User: The target is transcription elongation factor GreA from Candidatus Marinimicrobia.

Target sequence: MIYRKTFNLIREKIENIQKEIKQNSKDIKRAADFGDLKENAEYHAAKENQVLLHDKLQRYEQFLHNEIVEQSDIDTSKVSFGTKVTYHDGVRLVTVAVAGSAEYEMELYDNICTTQSPLARQILGKQKGDKVEVTLPGGQKTLVIKDICALE

Starting minibinder: QAIRFPGRSPALLEAAVRRFIERMHLAGYQATKASRKAVMRIYRAVAVDGVITLEGLRRYVRENPPRSEDERAAMEFWLEVLESQ

Predicted complex (target, then binder):
Amino acid sequence: MIYRKTFNLIREKIENIQKEIKQNSKDIKRAADFGDLKENAEYHAAKENQVLLHDKLQRYEQFLHNEIVEQSDIDTSKVSFGTKVTYHDGVRLVTVAVAGSAEYEMELYDNICTTQSPLARQILGKQKGDKVEVTLPGGQKTLVIKDICALE
Amino acid sequence: QAIRFPGRSPALLEAAVRRFIERMHLAGYQATKASRKAVMRIYRAVAVDGVITLEGLRRYVRENPPRSEDERAAMEFWLEVLESQ
């Protein structure tokens, strides 16, 4: 799942990455024209940057294969994609943004809990007031869902 | 027993750390902005030529008690990753 606004943002960033790849290809060629490629620090830096740009492009293109969710369609009756969830963990209140890997990559919200994470898999579908026993690194906890509202 | 991070370029290192933090999150560990700093701090203290070894990490953890939950989570995840090698 991906928010409409995140989908649109990623499409814009893909266009920019494609331009950066094209420019960086020119930079690789320019650096190569200076001679010994083995000891050419500029050439090697540009080659590394090309790998990073292509990896980033591939990741961003994969995000576009997610089902688009409209913000108006967020279900706040339960912990679901697009909700801001507050729970008590036995010690303190914690607030998480339940979102997708695309929102995580774009860092769109504070404290994103992706729907694929162990915490999210154990609290998805739970309702305000529910006591949820979760297993995480460090052991089992009981969480109490205190509030569920829509992410902006 | 050992993991190589691409530490020669700041950009490559940042990207590797970002992917490591994502793995930490998907494993269920606390993975905040402070966790990012903790992961990097451990890398810089333990790595030799971009390589972190289990022996080096265990020594570091013994000598450097974690100062925060973010640091504890980072140490635990680093250990989990290296021990699974």
């Amino acid at each position: 799942m991906i928010y409409r606004k995140t989908f649109n943002l990623i499409r814009e960033k893909i266009e920019n990455i494609q331009k950066e790849i094209k420019q960086n290809s020119k930079d690789i060629k320019r650096a190569a024209d200076f001679g010994d490629l083995k000891e050419n620090a500029e050439y090697h830096a540009a080659k590394e940057n090309q790998v990073l740009l292509h990896d980033k492009l591939q990741r961003y293109e994969q995000f576009l294969h997610n089902e688009i969710v409209e913000q108006s369609d967020i279900d706040t009756s339960k912990v679901s994609f697009g909700t801001k969830v507050t729970y008590h963990d036995g010690v303190r209140l914690v607030t998480v943004a339940v979102a997708g890997s695309a929102e995580y990559e774009m860092e769109l919200y504070d404290n994103i809990c992706t729907t694929q994470s162990p915490l999210a898999r154990q609290i998805l579908g739970k309702q305000k007031g529910d006591k949820v026993e979760v297993t995480l690194p460090g052991g089992q906890k009981t969480l109490v869902i205190k509030d569920i509202c829509a992410l902006e | 027993q050992a993991i190589r991070f691409p530490g020669r370029s700041p950009a490559l290192l940042e990207a590797a750390v970002r992917r490591f933090i994502e793995r930490m999150h998907l494993a269920g560990y606390q993975a905040t902005k402070a966790s990012r700093k903790a992961v990097m701090r451990i890398y810089r203290a333990v790595a030799v030529d971009g390589v972190i070894t289990l022996e080096g990490l265990r020594r570091y953890v013994r000598e450097n008690p974690p100062r925060s939950e973010d640091e504890r989570a980072a140490m635990e995840f680093w250990l989990e990753v290296l021990e699974s090698q």

Model: Every structure and outcome here is a computed prediction of the interface, with no laboratory measurement behind it.

User: The first candidate changes the binder with R19->F and E22->D. R19 pairs with target E105 and lies against the like-charged R59, while E22 rests on target Y104, near E105. Is the effect on affinity enhancing, neutral or detrimental?

Model: Detrimental, by prediction, so the starting design stays as the baseline. D22 hydrogen-bonds to target Y104, but F19 finds no lasting partner, and binder R18 loses its links to target E105 and E107. The lost polar contacts may outweigh the gains, though neither change can be blamed alone.

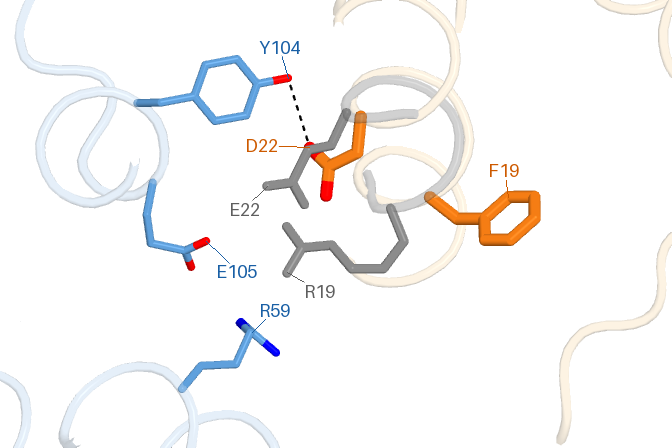
E22->D and R19->F near target R59, Y104 and E105, with old side chains gray, new ones orange and target residues blue. The close-ups each come from a single predicted structure, whose polar contacts are dashed; the text follows the consensus of the predictions, so the two can differ.

User: Next are E22->L, at the same spot on target Y104, and A31->F, at a loop position with no stable contact. Which binds more strongly, candidate or baseline?

Model: The candidate appears stronger in the prediction and becomes the baseline. L22 lies against target Y104, and F31 grazes Y104, D110, N111 and I112. Binder Q30, T32 and K33 gain contacts with target L119, N111 and E107, while R18 and R19 lose their salt bridges. Leucine plausibly suits the aromatic ring and removes a negative charge near target E105, but the credit belongs to the pair.

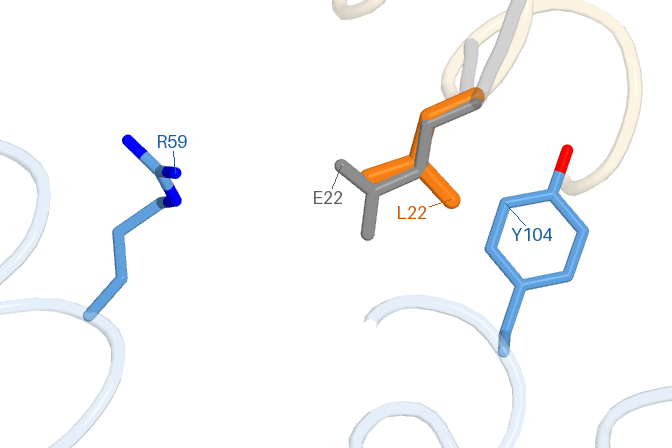
E22->L with target R59 and Y104.

User: Do R19->S and E80->K disrupt association? Binder R19 now only sits near target R59, and E80 brushes target G138.

Model: No, predicted association is essentially unaffected, and neither change is kept. S19 has no stable contact, and K80 only skims target P137 and G138. Both positions seem peripheral.

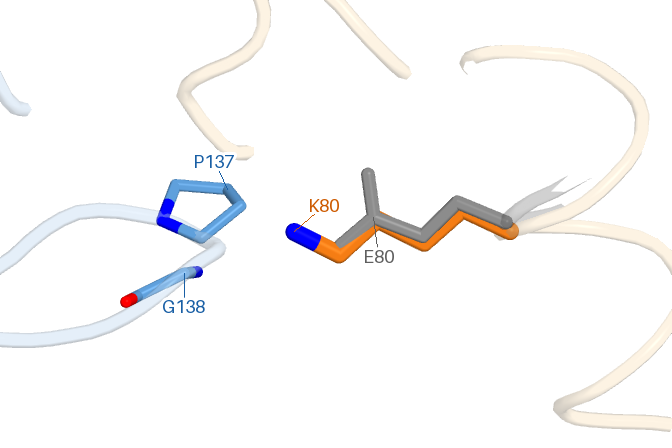
E80->K beside target P137 and G138.

User: Binder S9 hydrogen-bonds to target E48, and R36 lies against target Y104 and forms a salt bridge with E107. Do S9->A and R36->S damage the interface?

Model: No, modelled binding likely holds, and the baseline stands. A9 bonds to target E48 through its backbone, which needs no hydroxyl. S36 falls out of contact, and binder K33 loses contacts with target Y109 and D110. The contacts do not explain why these losses cost so little.

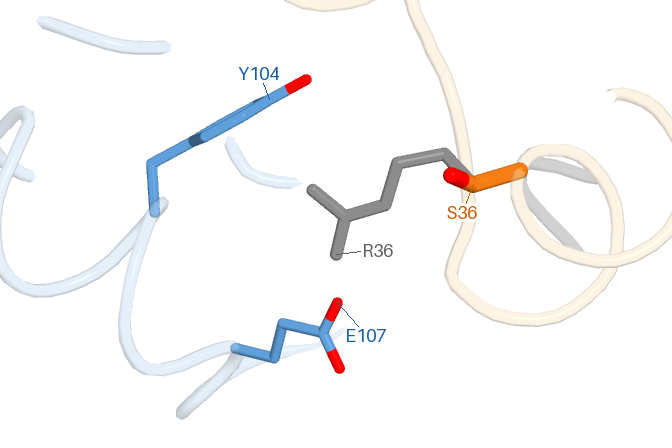
R36->S near target Y104 and E107.

User: Binder I21, in the first helix, makes glancing contact with target Y104. Is the I21->L candidate a stronger binder or a weaker one?

Model: Neither; it is predicted to bind equivalently and is not kept. L21 touches target Y104 just as lightly, as might be expected of a similarly sized hydrophobic side chain.

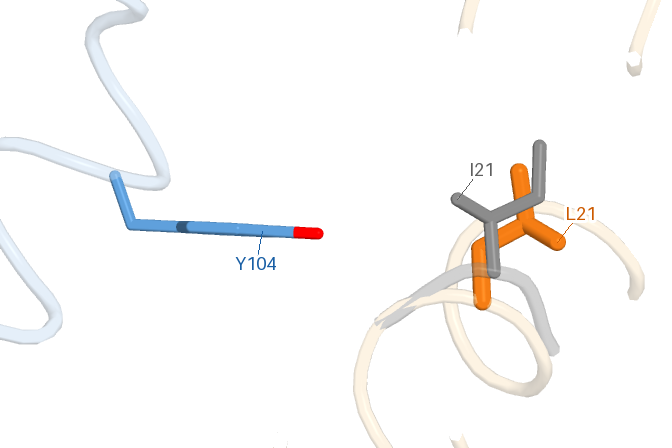
I21->L beside target Y104.

User: Binder H25, on the same helix, nestles against target Y104, C113, T114 and S117, hydrogen-bonding to the side chain and backbone of T114. What is the effect of H25->I on binding?

Model: Negative, and strongly so in the prediction. The change is discarded. No reliable bound arrangement emerges, so there are no new contacts to read. Isoleucine's side chain cannot form hydrogen bonds, so the likely cost is the attachment to target T114.

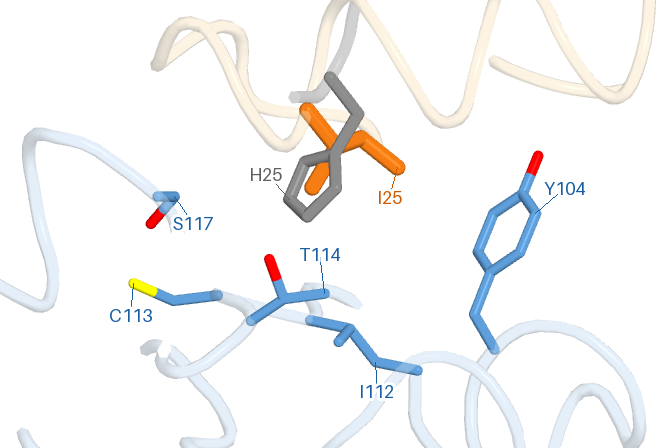
H25->I with target Y104, I112, C113, T114 and S117.

User: How would you classify A27->P with F31->Y? Binder A27 lightly touches target P118 and P137, and F31 grazes target Y104 and D110 through I112.

Model: Severely detrimental to predicted affinity, so both are dropped. The complex cannot be modelled with confidence. Proline lacks the backbone NH that helices use and may distort the first helix, while tyrosine's hydroxyl may fit poorly. The two effects cannot be separated.

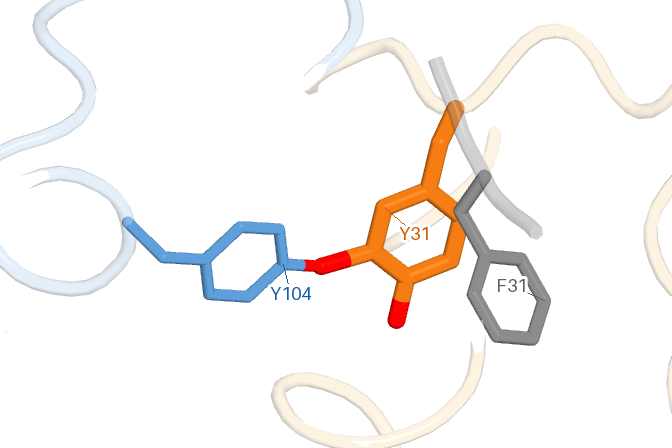
F31->Y near target Y104.

User: Binder E69, in the fourth helix, forms a salt bridge with target R92. How does E69->Q rank against the baseline?

Model: They look equivalent in the prediction, and E69 stays. Uncharged Q69 makes no lasting contact, which suggests that this bridge contributes little.

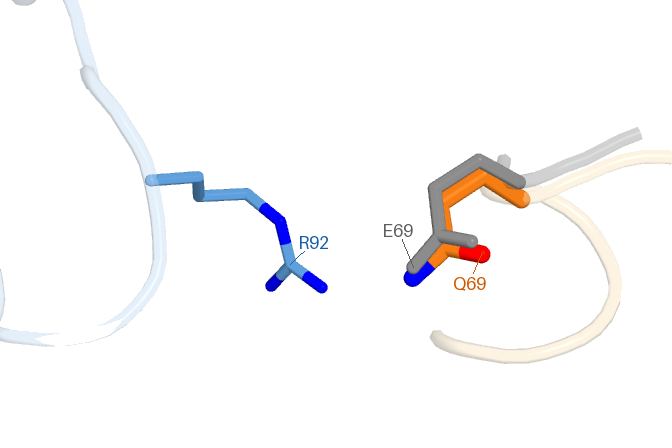
E69->Q near target R92.

User: Binder K33 lies along target E107, Y109 and D110, hydrogen-bonding to the E107 backbone and, through its own backbone, to D110. R36 contacts target Y104 and E107. Do K33->R and R36->K disrupt association?

Model: No, computed association is about the same, and the baseline is retained. R33 preserves those hydrogen bonds and also reaches the backbone of target L108. K36 keeps the salt bridge to target E107 but leaves Y104. Either long, positive side chain seems to suit this acidic loop.

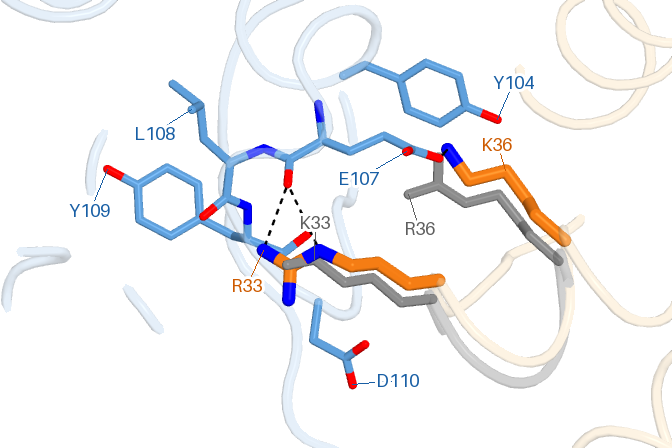
K33->R and R36->K with target Y104, E107, L108, Y109 and D110.

User: Now R36->K comes with Y29->F, at a binder loop residue resting on target P137. Does this pair damage the interface?

Model: No, binding is expected to hold, and neither change carries forward. F29 still rests on target P137, and K36 again pairs with E107. The aromatic ring, which stacks well on proline, appears sufficient without its hydroxyl.

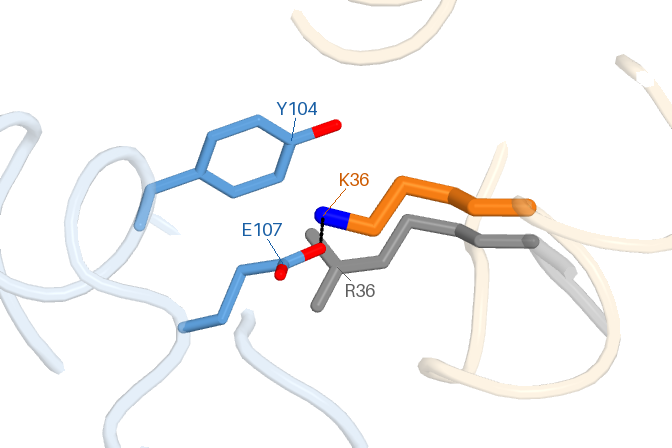
R36->K beside target Y104 and E107.

User: H25->L replaces the binder histidine that bonds to target T114 and touches Y104, C113 and S117. Stronger or weaker than the baseline?

Model: Much weaker, as modelled, so H25 stays. L25 still touches target Y104 and T114, but the hydrogen bonds and the contacts with C113 and S117 disappear. Binder Q30 and T32 also lose their partners. Hydrophobic bulk apparently cannot replace a polar ring here.

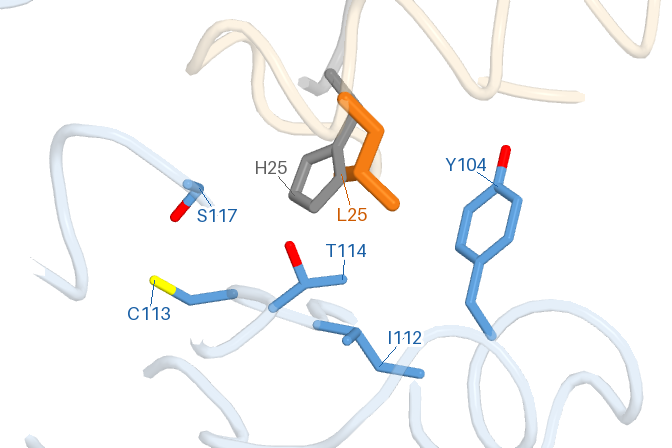
H25->L with target Y104, I112, C113, T114 and S117.

User: Binder Q30 lies against target L119, and K33 runs along target E107, Y109 and D110. What do Q30->T and K33->I do to binding?

Model: Negative, according to the prediction, and both are set aside. T30 leaves target L119 and only brushes N111. I33 keeps the backbone bonding to target D110 but loses Y109 and the hydrogen bond to E107. Shorter reach or the missing positive charge could be responsible; neither change is isolated.

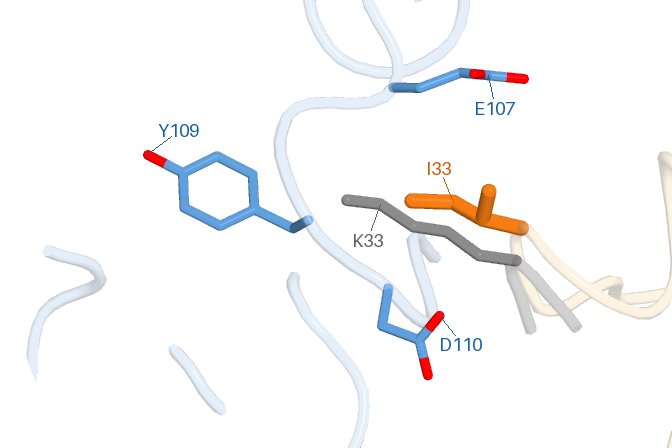
K33->I with target E107, Y109 and D110.

User: Is H25->V, at the binder position bonded to target T114, enhancing, neutral or detrimental?

Model: Sharply detrimental to computed affinity, leaving the baseline in place. V25 touches only target Y104, and binder Y29, Q30 and T32 lose their contacts too. With isoleucine and leucine also faring badly, the histidine's shape and hydrogen bonds probably anchor the neighboring loop as well.

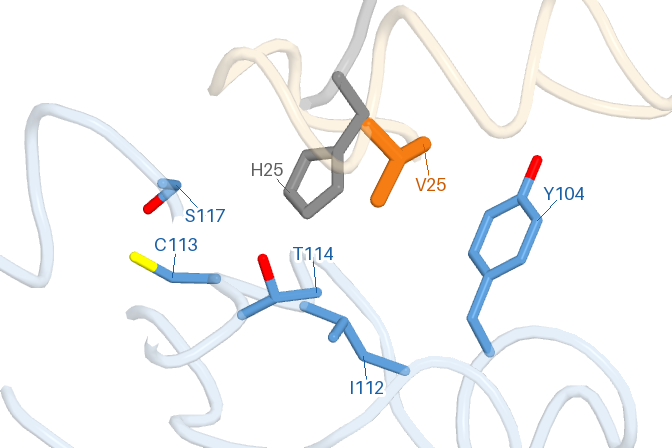
H25->V with target Y104, I112, C113, T114 and S117.

User: R19->A removes the binder's positive charge near target R59. Which binds more strongly, candidate or baseline?

Model: Neither; the predictions are about level, so R19 remains. A19 has no stable contact. As with serine here, removing the like charge brings no evident gain, suggesting that any repulsion is small.

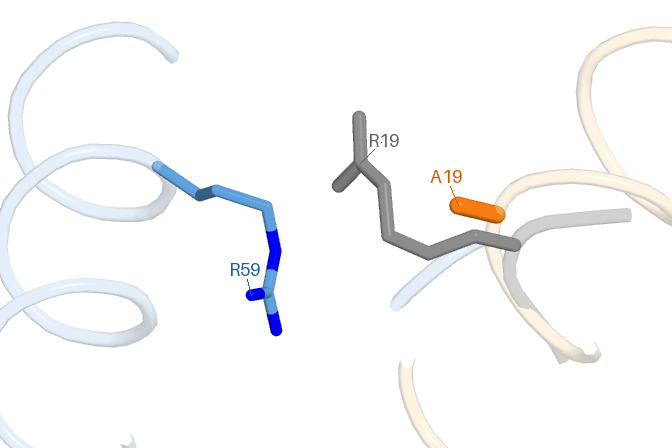
R19->A near target R59.

User: Binder L12, in the first helix, sits against E48 and L52 on a target helix. Does L12->F disrupt association?

Model: No, predicted association is promoted, and this becomes the baseline. F12 keeps both contacts and adds target V51. Binder R8 also settles against target H44, hydrogen-bonding to it and, through its own backbone, to E48. The larger ring probably covers the nonpolar patch better and helps position the preceding loop.

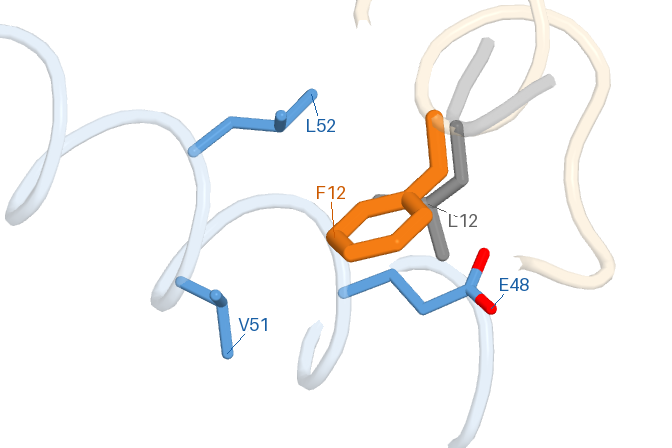
L12->F with target E48, V51 and L52.

User: Do R8->N and T32->M damage the interface? Binder R8 has those contacts with target H44 and E48, and T32 rests on target N111.

Model: Yes, modelled binding likely suffers greatly, and neither is kept. N8 bonds to target E48 but loses H44, and M32 only skims target N111. Binder S9 loses target A45, and K33 loses target E107, although R36 gains a bond to the target Y104 backbone. Asparagine may be too short or methionine too bulky, and either could be the cause.

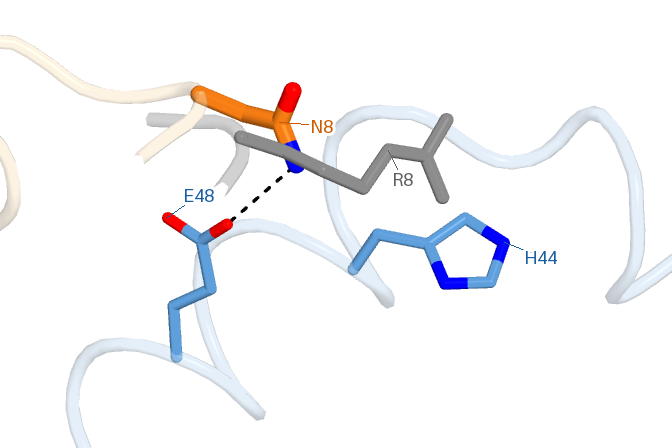
R8->N near target H44 and E48.

User: Binder F12 covers target E48, V51 and L52. Does F12->E give a stronger binder or a weaker one?

Model: A far weaker one, by prediction, so F12 stays. E12 still touches target E48 and L52, but it loses V51 and puts a negative charge near E48. Binder R8 loses its hold on target H44 and E48. Repulsion and poorer nonpolar coverage are the likely reasons.

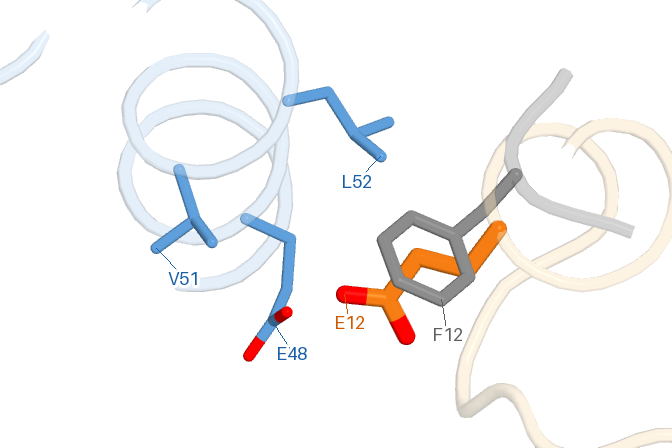
F12->E with target E48, V51 and L52.

User: Binder R18 has no stable target contact in this baseline. What is the effect of R18->A?

Model: Neutral, as computed, and it is not adopted. A18 has no partner either, so there is apparently little to lose.

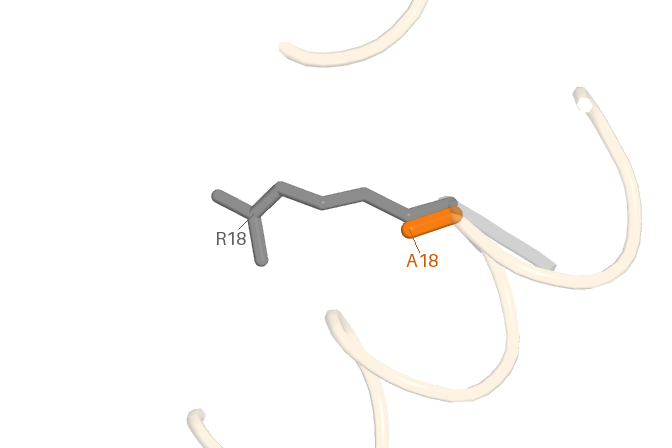
R18->A, with no target residue close enough to be drawn.

User: Binder I21 grazes target Y104, and K37, in the second helix, has no lasting contact. How would you classify I21->V with K37->H?

Model: Enhancing for predicted affinity, and both join the baseline. V21 still only grazes target Y104, while H37 hydrogen-bonds to target E107 and binder R36 gains a bond to the Y104 backbone. The added polar contacts may explain the gain, but a contribution from the smaller valine cannot be excluded.

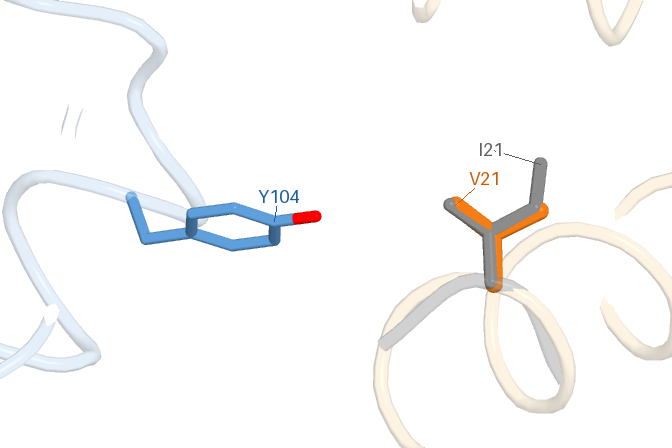
I21->V beside target Y104.

User: Which design is best overall?

Model: This latest baseline, carrying L12->F, I21->V, E22->L, A31->F and K37->H. It has a confidently modelled interface and is predicted to bind far better than the starting design.

Final sequence: QAIRFPGRSPAFLEAAVRRFVLRMHLAGYQFTKASRHAVMRIYRAVAVDGVITLEGLRRYVRENPPRSEDERAAMEFWLEVLESQ

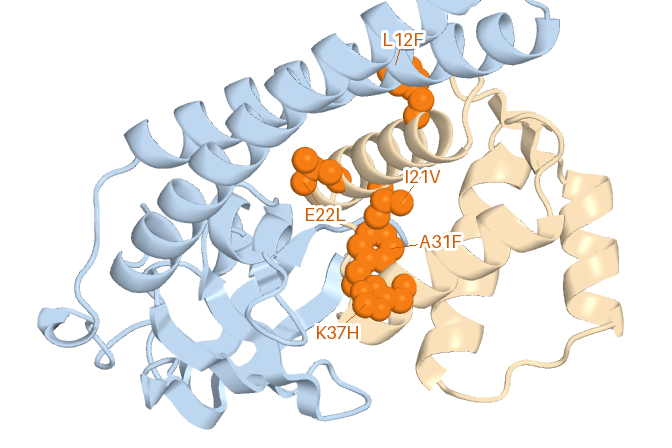
The whole final complex, with the target pale blue, the binder pale orange and side chains that differ from the start as orange spheres.

User: What does this target want from a binder?

Model: The predictions most clearly favor histidine at binder position 25, hydrogen-bonded to target T114, and a large nonpolar ring at 12, over target V51 and L52. They disfavor aliphatic replacements at 25 and a negative charge at 12, beside target E48.

Evidence from paired changes is less direct. It favors L22 against target Y104 together with F31, and V21 together with H37, which bonds to target E107. Lysine or arginine suits binder position 33 along the target's acidic loop, and either phenylalanine or tyrosine serves at 29, on target P137. Binder R8, Q30 and T32 seem worth preserving for their contacts with target H44, L119 and N111.

Binder positions 9, 18, 19, 36, 69 and 80 tolerate some substitutions, so a salt bridge is not necessarily important. The combinations the predictions advise against are F19 with D22, T30 with I33, N8 with M32, and a helical proline at 27 with Y31.